A phenylalanine on a surface loop, with an arginine beside it and a lysine on the following strand, marks this site on the 1,4-alpha-glucan branching enzyme of an unclassified Mesorhizobium. The binder is a nanobody, followed here through a ranked series of variants. Every statement about binding, like every structure, comes from prediction and not from measurement.

The target, possibly one domain of the enzyme: MSEAMTTSNHEVIRAWIEAREGRPAVVAAQGKAATLRVDFGEGDEDLRPIEWEDFFKFLDDNNLAFVHQDMTAEGITSRFNKFVPRE

The starting nanobody: QVQLQESGGGLVQPGGSLRLSCAASGFTFSSIAMSWVRQAPGEGREWVSVIFIRSGVTYYVDSVKGRFTIARDNVKNTLYLLMDSLKSDDTAVYYCAKDEARRGGGFKEYWGQGTQVTVSS

Modelled complex:
Amino acid sequence: MSEAMTTSNHEVIRAWIEAREGRPAVVAAQGKAATLRVDFGEGDEDLRPIEWEDFFKFLDDNNLAFVHQDMTAEGITSRFNKFVPRE
Amino acid sequence: QVQLQESGGGLVQPGGSLRLSCAASGFTFSSIAMSWVRQAPGEGREWVSVIFIRSGVTYYVDSVKGRFTIARDNVKNTLYLLMDSLKSDDTAVYYCAKDEARRGGGFKEYWGQGTQVTVSS
């Protein structure tokens, strides 16, 4: 299994997502804060599309980093991603 | 199919400690990460901590750094959240989550049912 990498660089994040045909999104939460998501068109969650500017503003304002796996151990393009607090 | 069951919640005074447990069953060896997520009354879900299975790397939301510790026991297939110096703001239902790889490069996130933590003076 290939190792996951972590970045807060906007251009790297956008390129990773777009290369996998993902789009910036949020899952709206009642009350406090929305949660960032990448929408791959699978329809499994109530995702709301947002613009890249808003996506990255949210990332920076909430001190988040993007964890991503590029390839699986079998050499297939991976869609795994997760948002974590910056160290 | 992965099933997750949290336990260890309860009522505790400010400054107190709790250890939450998450027993995983139906486990596969394709696990990527396990997380703790909490939801206070009337609030959205707040990501608390994650551990990445292969690397062992951990992350914490700023509000719990230095007070909470995420750990796992691979033999028992159990995730823990050790909570010290609890504050009223920590009151929430705490959920365990697990990310599993799927064939074709996808992944699936599994959730437990939650355990209530109440910090009250």

Numbering is sequential along each chain, with no antibody scheme. At the start, the nanobody's Ile32, Phe52, Asp99 and Phe107 surround target Phe80. Target Lys82 rests against Val50 and forms salt bridges with Asp99 and Glu109. Each step mutates the baseline, the best nanobody so far.

## Step 1: position 50

Tryptophan in place of Val50 makes predicted binding far weaker. This CDR2 valine lies against target Lys82, where an indole probably has no room. The variant cannot be placed reliably, and the baseline stands.

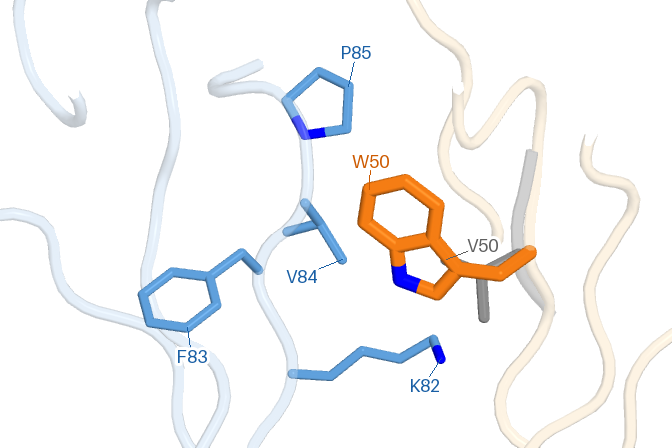
Tryptophan in place of Val50, laid onto the earlier pose near target Lys82 and Val84, with the old side chain gray, the new orange and target residues blue. Each close-up shows one of several predicted models, with close polar atoms joined by dashes; some don't hold up in repeat predictions, and the text doesn't count them.

## Step 2: positions 54 and 104

With phenylalanine in place of Arg54 and serine in place of Gly104, predicted affinity is essentially unchanged. Position 54 loses its faint contact with target Met1 and Ser2, while 104 still grazes target Ile76 and Thr77. Nanobody Arg102 gains a salt bridge to target Asp44 without net benefit, and neither mutation is kept.

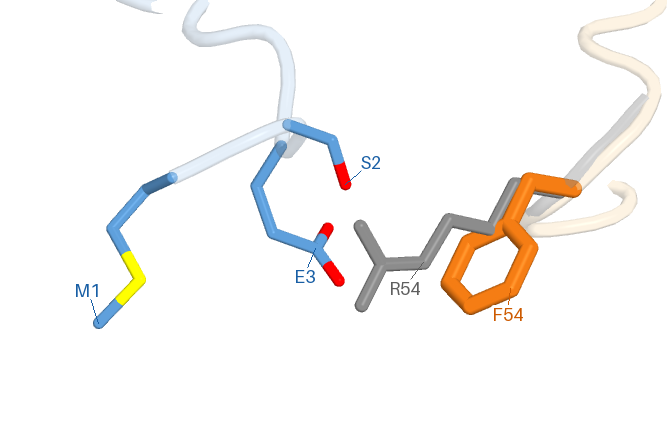
Phenylalanine in place of Arg54, with target Met1, Ser2 and Glu3.

## Step 3: positions 54 and 99

Valine in place of Arg54 and glutamate in place of Asp99 give far lower predicted affinity, with no dependable pose. Arg54 is peripheral, whereas Asp99 touches target Phe80 and pairs with Lys82. A longer acid may spoil that geometry, though this step cannot separate the mutations.

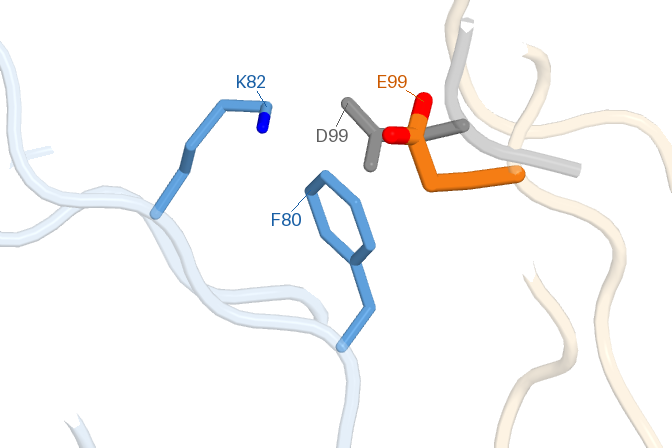
Glutamate in place of Asp99, with target Phe80 and Lys82.

## Step 4: positions 101 and 104

Valine in place of Ala101 and leucine in place of Gly104 weaken predicted binding greatly. Neither original residue makes much contact and the new pose is uncertain, so contacts do not explain the loss.

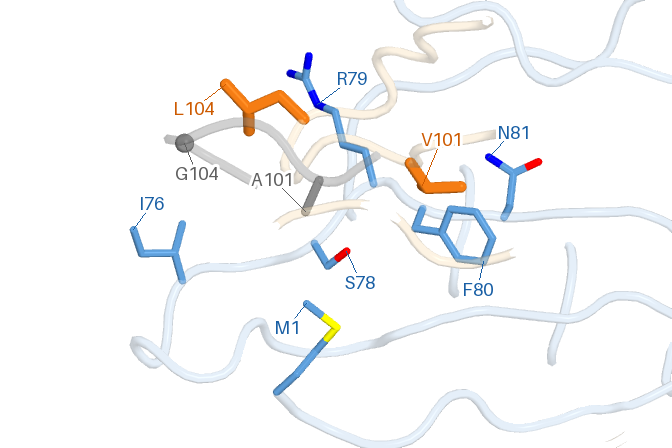
Valine in place of Ala101 and leucine in place of Gly104, overlaid on the earlier pose near target Ile76, Arg79 and Phe80.

## Step 5: positions 30 and 50

With tryptophan in place of Ser30 and glutamine in place of Val50, predicted affinity is far lower and the pose unsettled. Ser30 has no lasting contact, so I suspect the polar amide at 50, where valine meets target Lys82, but either mutation could contribute.

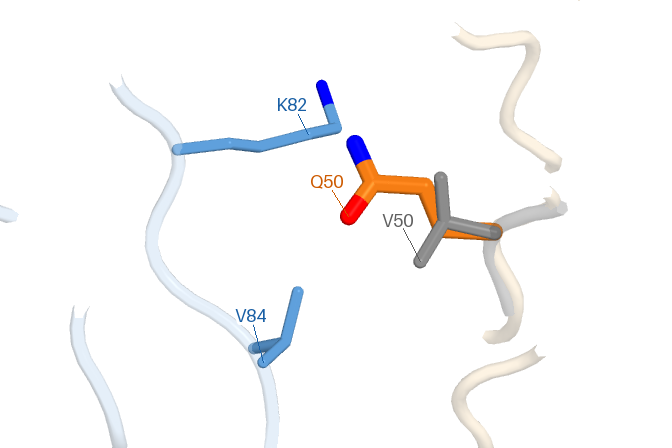
Glutamine in place of Val50, overlaid on the earlier pose near target Lys82 and Val84.

## Step 6: positions 59 and 104

Glutamine in place of Tyr59, with isoleucine in place of Gly104, leaves predicted binding far weaker and no trustworthy pose. Tyr59 hydrogen-bonds to target Thr6 and covers Val84 and Glu87. Losing that ring, crowding the CDR3 loop at 104, or both could be responsible.

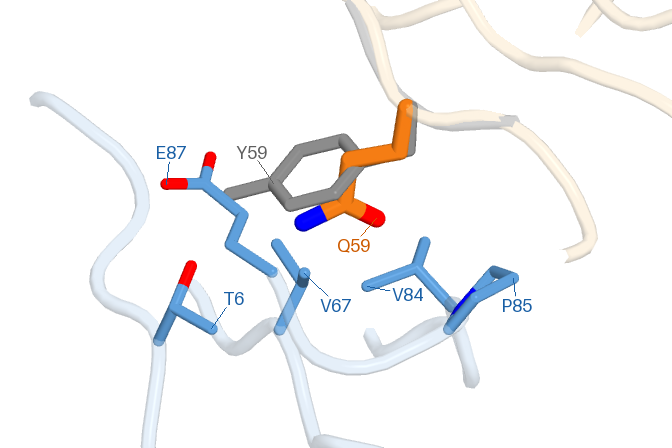
Glutamine in place of Tyr59, overlaid on the earlier pose near target Thr6, Val84 and Glu87.

## Step 7: position 107

Tyrosine in place of Phe107 lowers predicted affinity. Either ring rests on target Arg79 and Phe80, so the contacts offer no explanation. The added hydroxyl may be costly to bury.

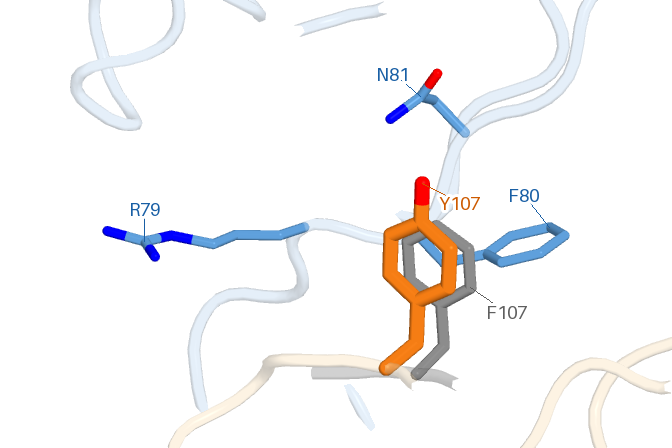
Tyrosine in place of Phe107, with target Arg79, Phe80 and Asn81.

## Step 8: positions 35 and 107

For glutamate in place of Ser35 plus isoleucine in place of Phe107, predicted binding is much weaker, with no clear pose. Ser35 just reaches target Lys82, which already has acidic partners, so another carboxylate may be hard to accommodate. Isoleucine also removes the flat ring from target Arg79 and Phe80.

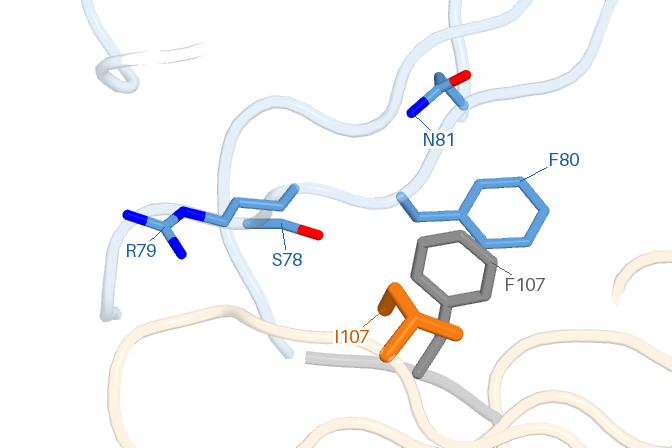
Isoleucine in place of Phe107, with target Arg79 and Phe80.

## Step 9: position 105

Alanine in place of Gly105 sends predicted affinity far lower and leaves the pose unresolved. The glycine hydrogen-bonds to target Arg79, backbone to backbone. Such a close approach may leave little space even for a methyl group.

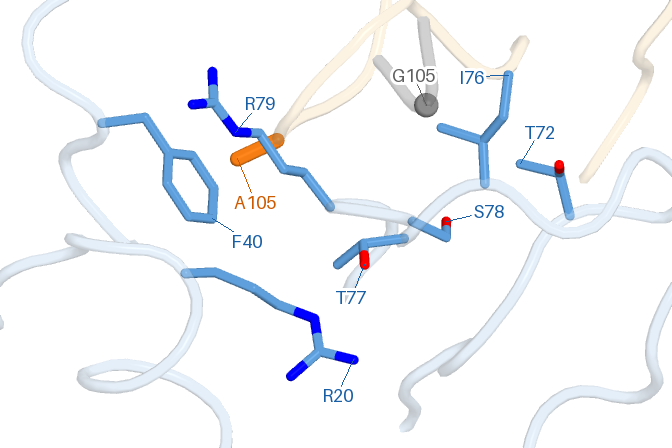
Alanine in place of Gly105, overlaid on the earlier pose near target Ser78 and Arg79.

## Step 10: position 105

Glutamine in place of Gly105 makes predicted binding far weaker, again without a reliable pose. A polar side chain fares like a small nonpolar one, suggesting that the approach to target Arg79 needs glycine's size or backbone freedom. The starting design remains the baseline.

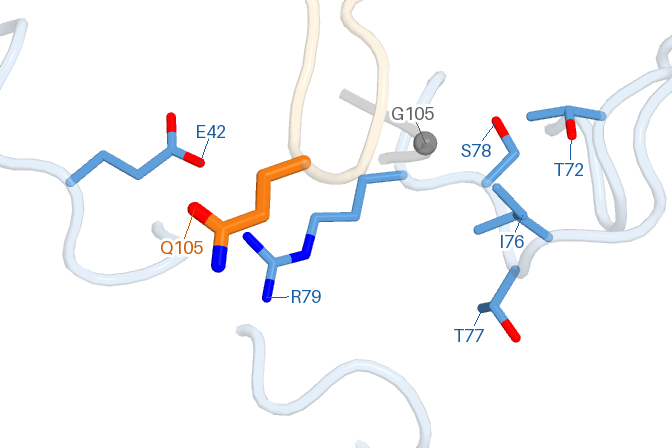
Glutamine in place of Gly105, overlaid on the earlier pose near target Glu42, Ser78 and Arg79.

## Step 11: position 54

With valine in place of Arg54, predicted affinity is higher, and this becomes the baseline. Arginine skims target Met1 and Ser2, valine only Met1, but nanobody Ile32 now packs against Met1. The shorter side chain may let the target's N-terminus settle closer. This also points to Glu99 as the liability in step 3.

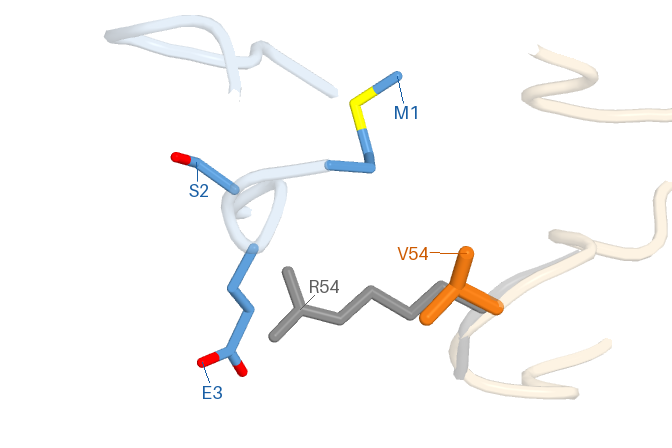
Valine in place of Arg54, with target Met1, Ser2 and Glu3.

## Step 12: positions 32 and 106

Leucine in place of Ile32 and tyrosine in place of Gly106 strengthen predicted binding, and both are carried forward. Leu32 keeps target Phe80 but lets go of Met1. Where glycine hardly reaches target Arg79, Tyr106 lies against both Arg79 and Glu42. Nanobody Phe52 also gains contact with target Lys82, and the Gly104 backbone hydrogen-bonds to Arg79. The new ring is a plausible contributor, but neither mutation is tested alone.

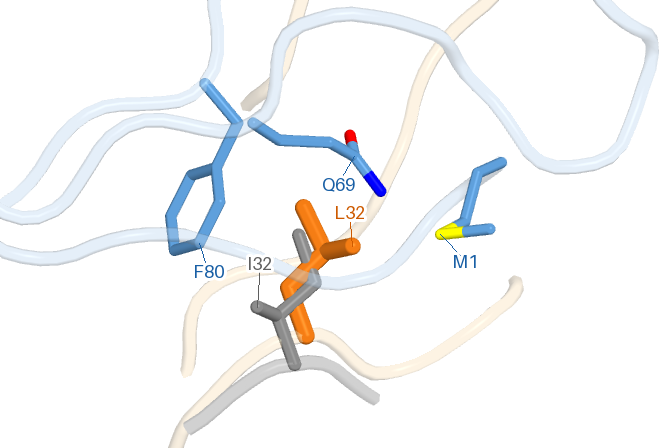
Leucine in place of Ile32, with target Met1, Gln69 and Phe80.

## Step 13: positions 52 and 54

Leucine in place of Phe52 and lysine in place of Val54 raise predicted affinity, and both join the baseline. Leu52 retains target Val67 while giving up Phe80, Lys82 and Val84. Lys54 hydrogen-bonds to target Ser2, where valine by now has no stable contact. Elsewhere, Ser35 hydrogen-bonds to target Lys82 and Tyr59 reaches target Val67, so the pair may improve the fit of its neighbors.

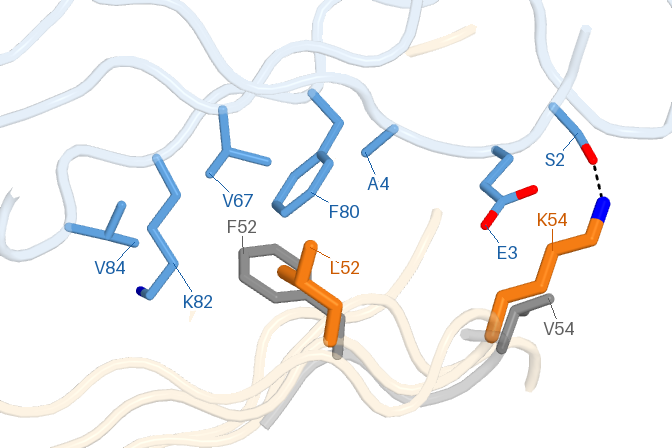
Leucine in place of Phe52 and lysine in place of Val54, with target Ser2, Val67, Phe80 and Lys82.

## Step 14: positions 104 and 107

With tyrosine in place of Gly104 and isoleucine in place of Phe107, predicted binding is far weaker. Position 104 loses its backbone hydrogen bond to target Arg79, and Ile107 holds Phe80 but not Arg79. Nanobody Ala33 gains contact with Phe80, but Ser35 loses its bond to target Lys82 and Ser55 leaves target Glu3. A looser grip on Arg79 is a likely cause.

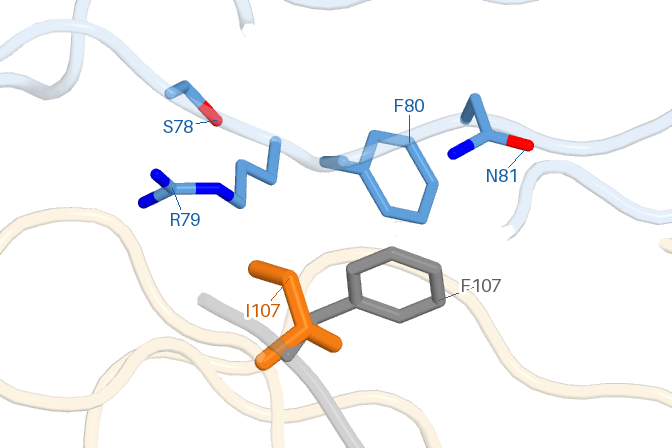
Isoleucine in place of Phe107, with target Ser78 through Asn81.

## Step 15: positions 55 and 107

Arginine in place of Ser55 and leucine in place of Phe107 yield much lower predicted affinity and no dependable pose. Ser55 touches target Glu3, so arginine looks electrostatically reasonable. Its bulk, or the loss of the ring against target Arg79 and Phe80, may outweigh any attraction.

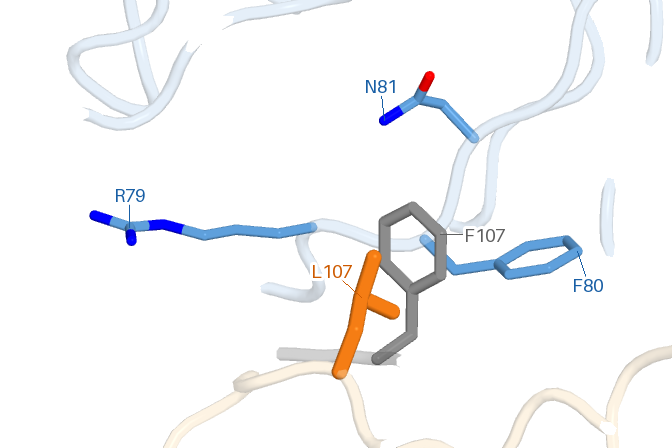
Leucine in place of Phe107, with target Arg79, Phe80 and Asn81.

## Step 16: position 32

Tyrosine in place of Leu32 sharply weakens predicted binding and leaves the placement uncertain. Leucine, like the original isoleucine, fits against target Phe80, in a space probably too tight for a phenol ring.

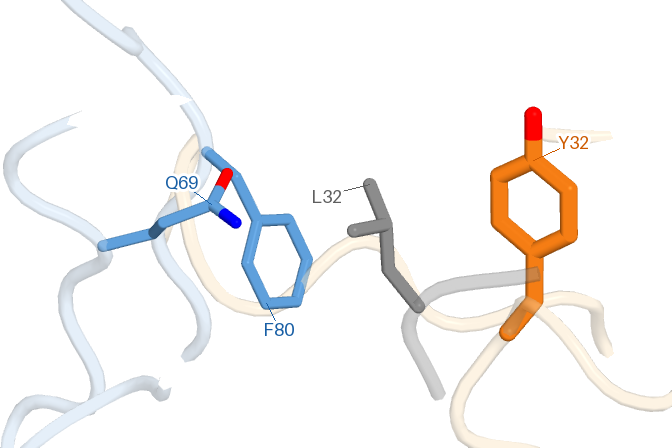
Tyrosine in place of Leu32, overlaid on the earlier pose near target Gln69 and Phe80.

## Step 17: positions 59 and 106

With valine in place of Tyr59 and phenylalanine in place of Tyr106, predicted affinity is lower. Val59 keeps target Val84 and Glu87 and adds Pro85, but loses Val67 and the Thr6 hydrogen bond. Nanobody Ser35, Trp47 and Ser55 also lose contacts. Phe106 still meets target Glu42 and Arg79, making position 59 the likelier cause.

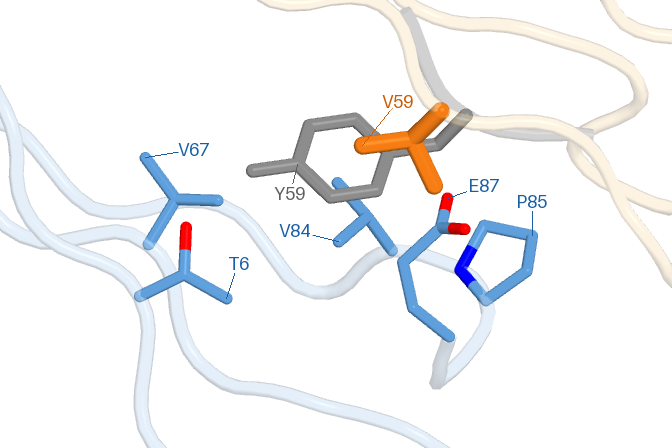
Valine in place of Tyr59, with target Thr6, Val67, Val84, Pro85 and Glu87.

## Step 18: position 105

Serine in place of Gly105 gives far weaker predicted binding. It preserves the backbone bond to target Arg79 and adds packing on Ser78 and Arg79, and nanobody Tyr106 gains a hydrogen bond to Arg79. However, Gly104 loses its own bond to that residue, and Ser55 leaves target Glu3. These exchanges hardly explain so large a drop. As with alanine and glutamine, a side chain here may strain the loop.

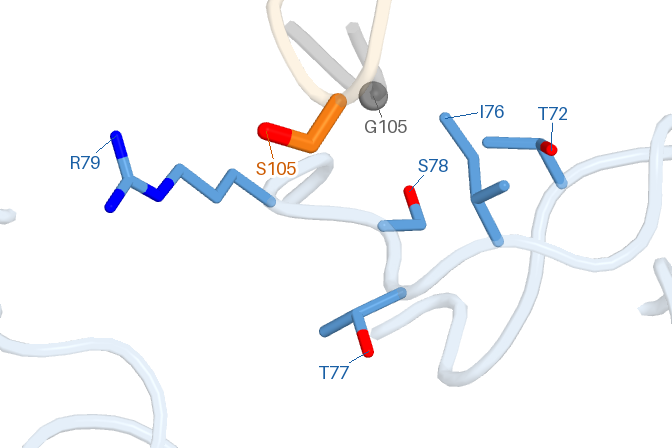
Serine in place of Gly105, with target Thr77, Ser78 and Arg79.

## What the predictions favor

The best design is that of step 13, carrying Leu32, Leu52, Lys54 and Tyr106. Its predicted affinity is far higher than the starting design's, and its interface is modelled with confidence.

Its sequence: QVQLQESGGGLVQPGGSLRLSCAASGFTFSSLAMSWVRQAPGEGREWVSVILIKSGVTYYVDSVKGRFTIARDNVKNTLYLLMDSLKSDDTAVYYCAKDEARRGGYFKEYWGQGTQVTVSS

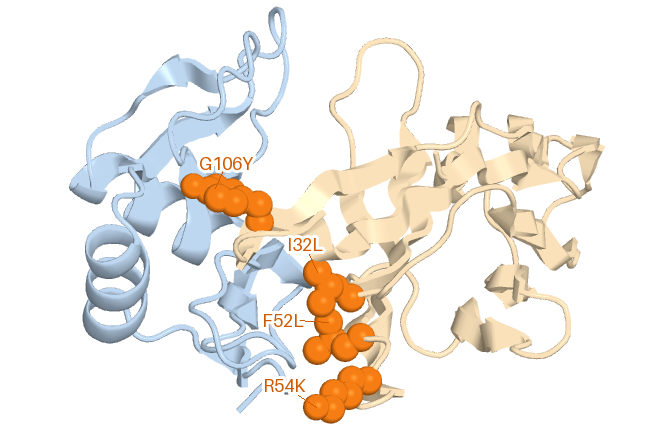
The final complex, with the target pale blue, the nanobody pale orange and side chains that differ from the start as orange spheres.

The predictions favor a binder that encloses target Arg79, Phe80 and Lys82. Along Arg79, that means glycines at 104 and 105 for backbone hydrogen bonds, an aromatic ring at 106 and phenylalanine at 107. Phe80 suits that same phenylalanine and an aliphatic residue at 32. Lys82 suits compact Val50, the Ser35 hydroxyl and the charges of Asp99 and Glu109. Further out, Tyr59 spans target Thr6, Val67, Val84 and Glu87, while Leu52 and Lys54 are favored as a pair.

The predictions disfavor every side chain tried at 105, large aromatics at 32 or 50, a longer acid at 99 and tyrosine at 107. Bulk at 104, aliphatic residues at 107 and loss of the ring at 59 also look unfavorable, though that evidence comes only from paired mutations.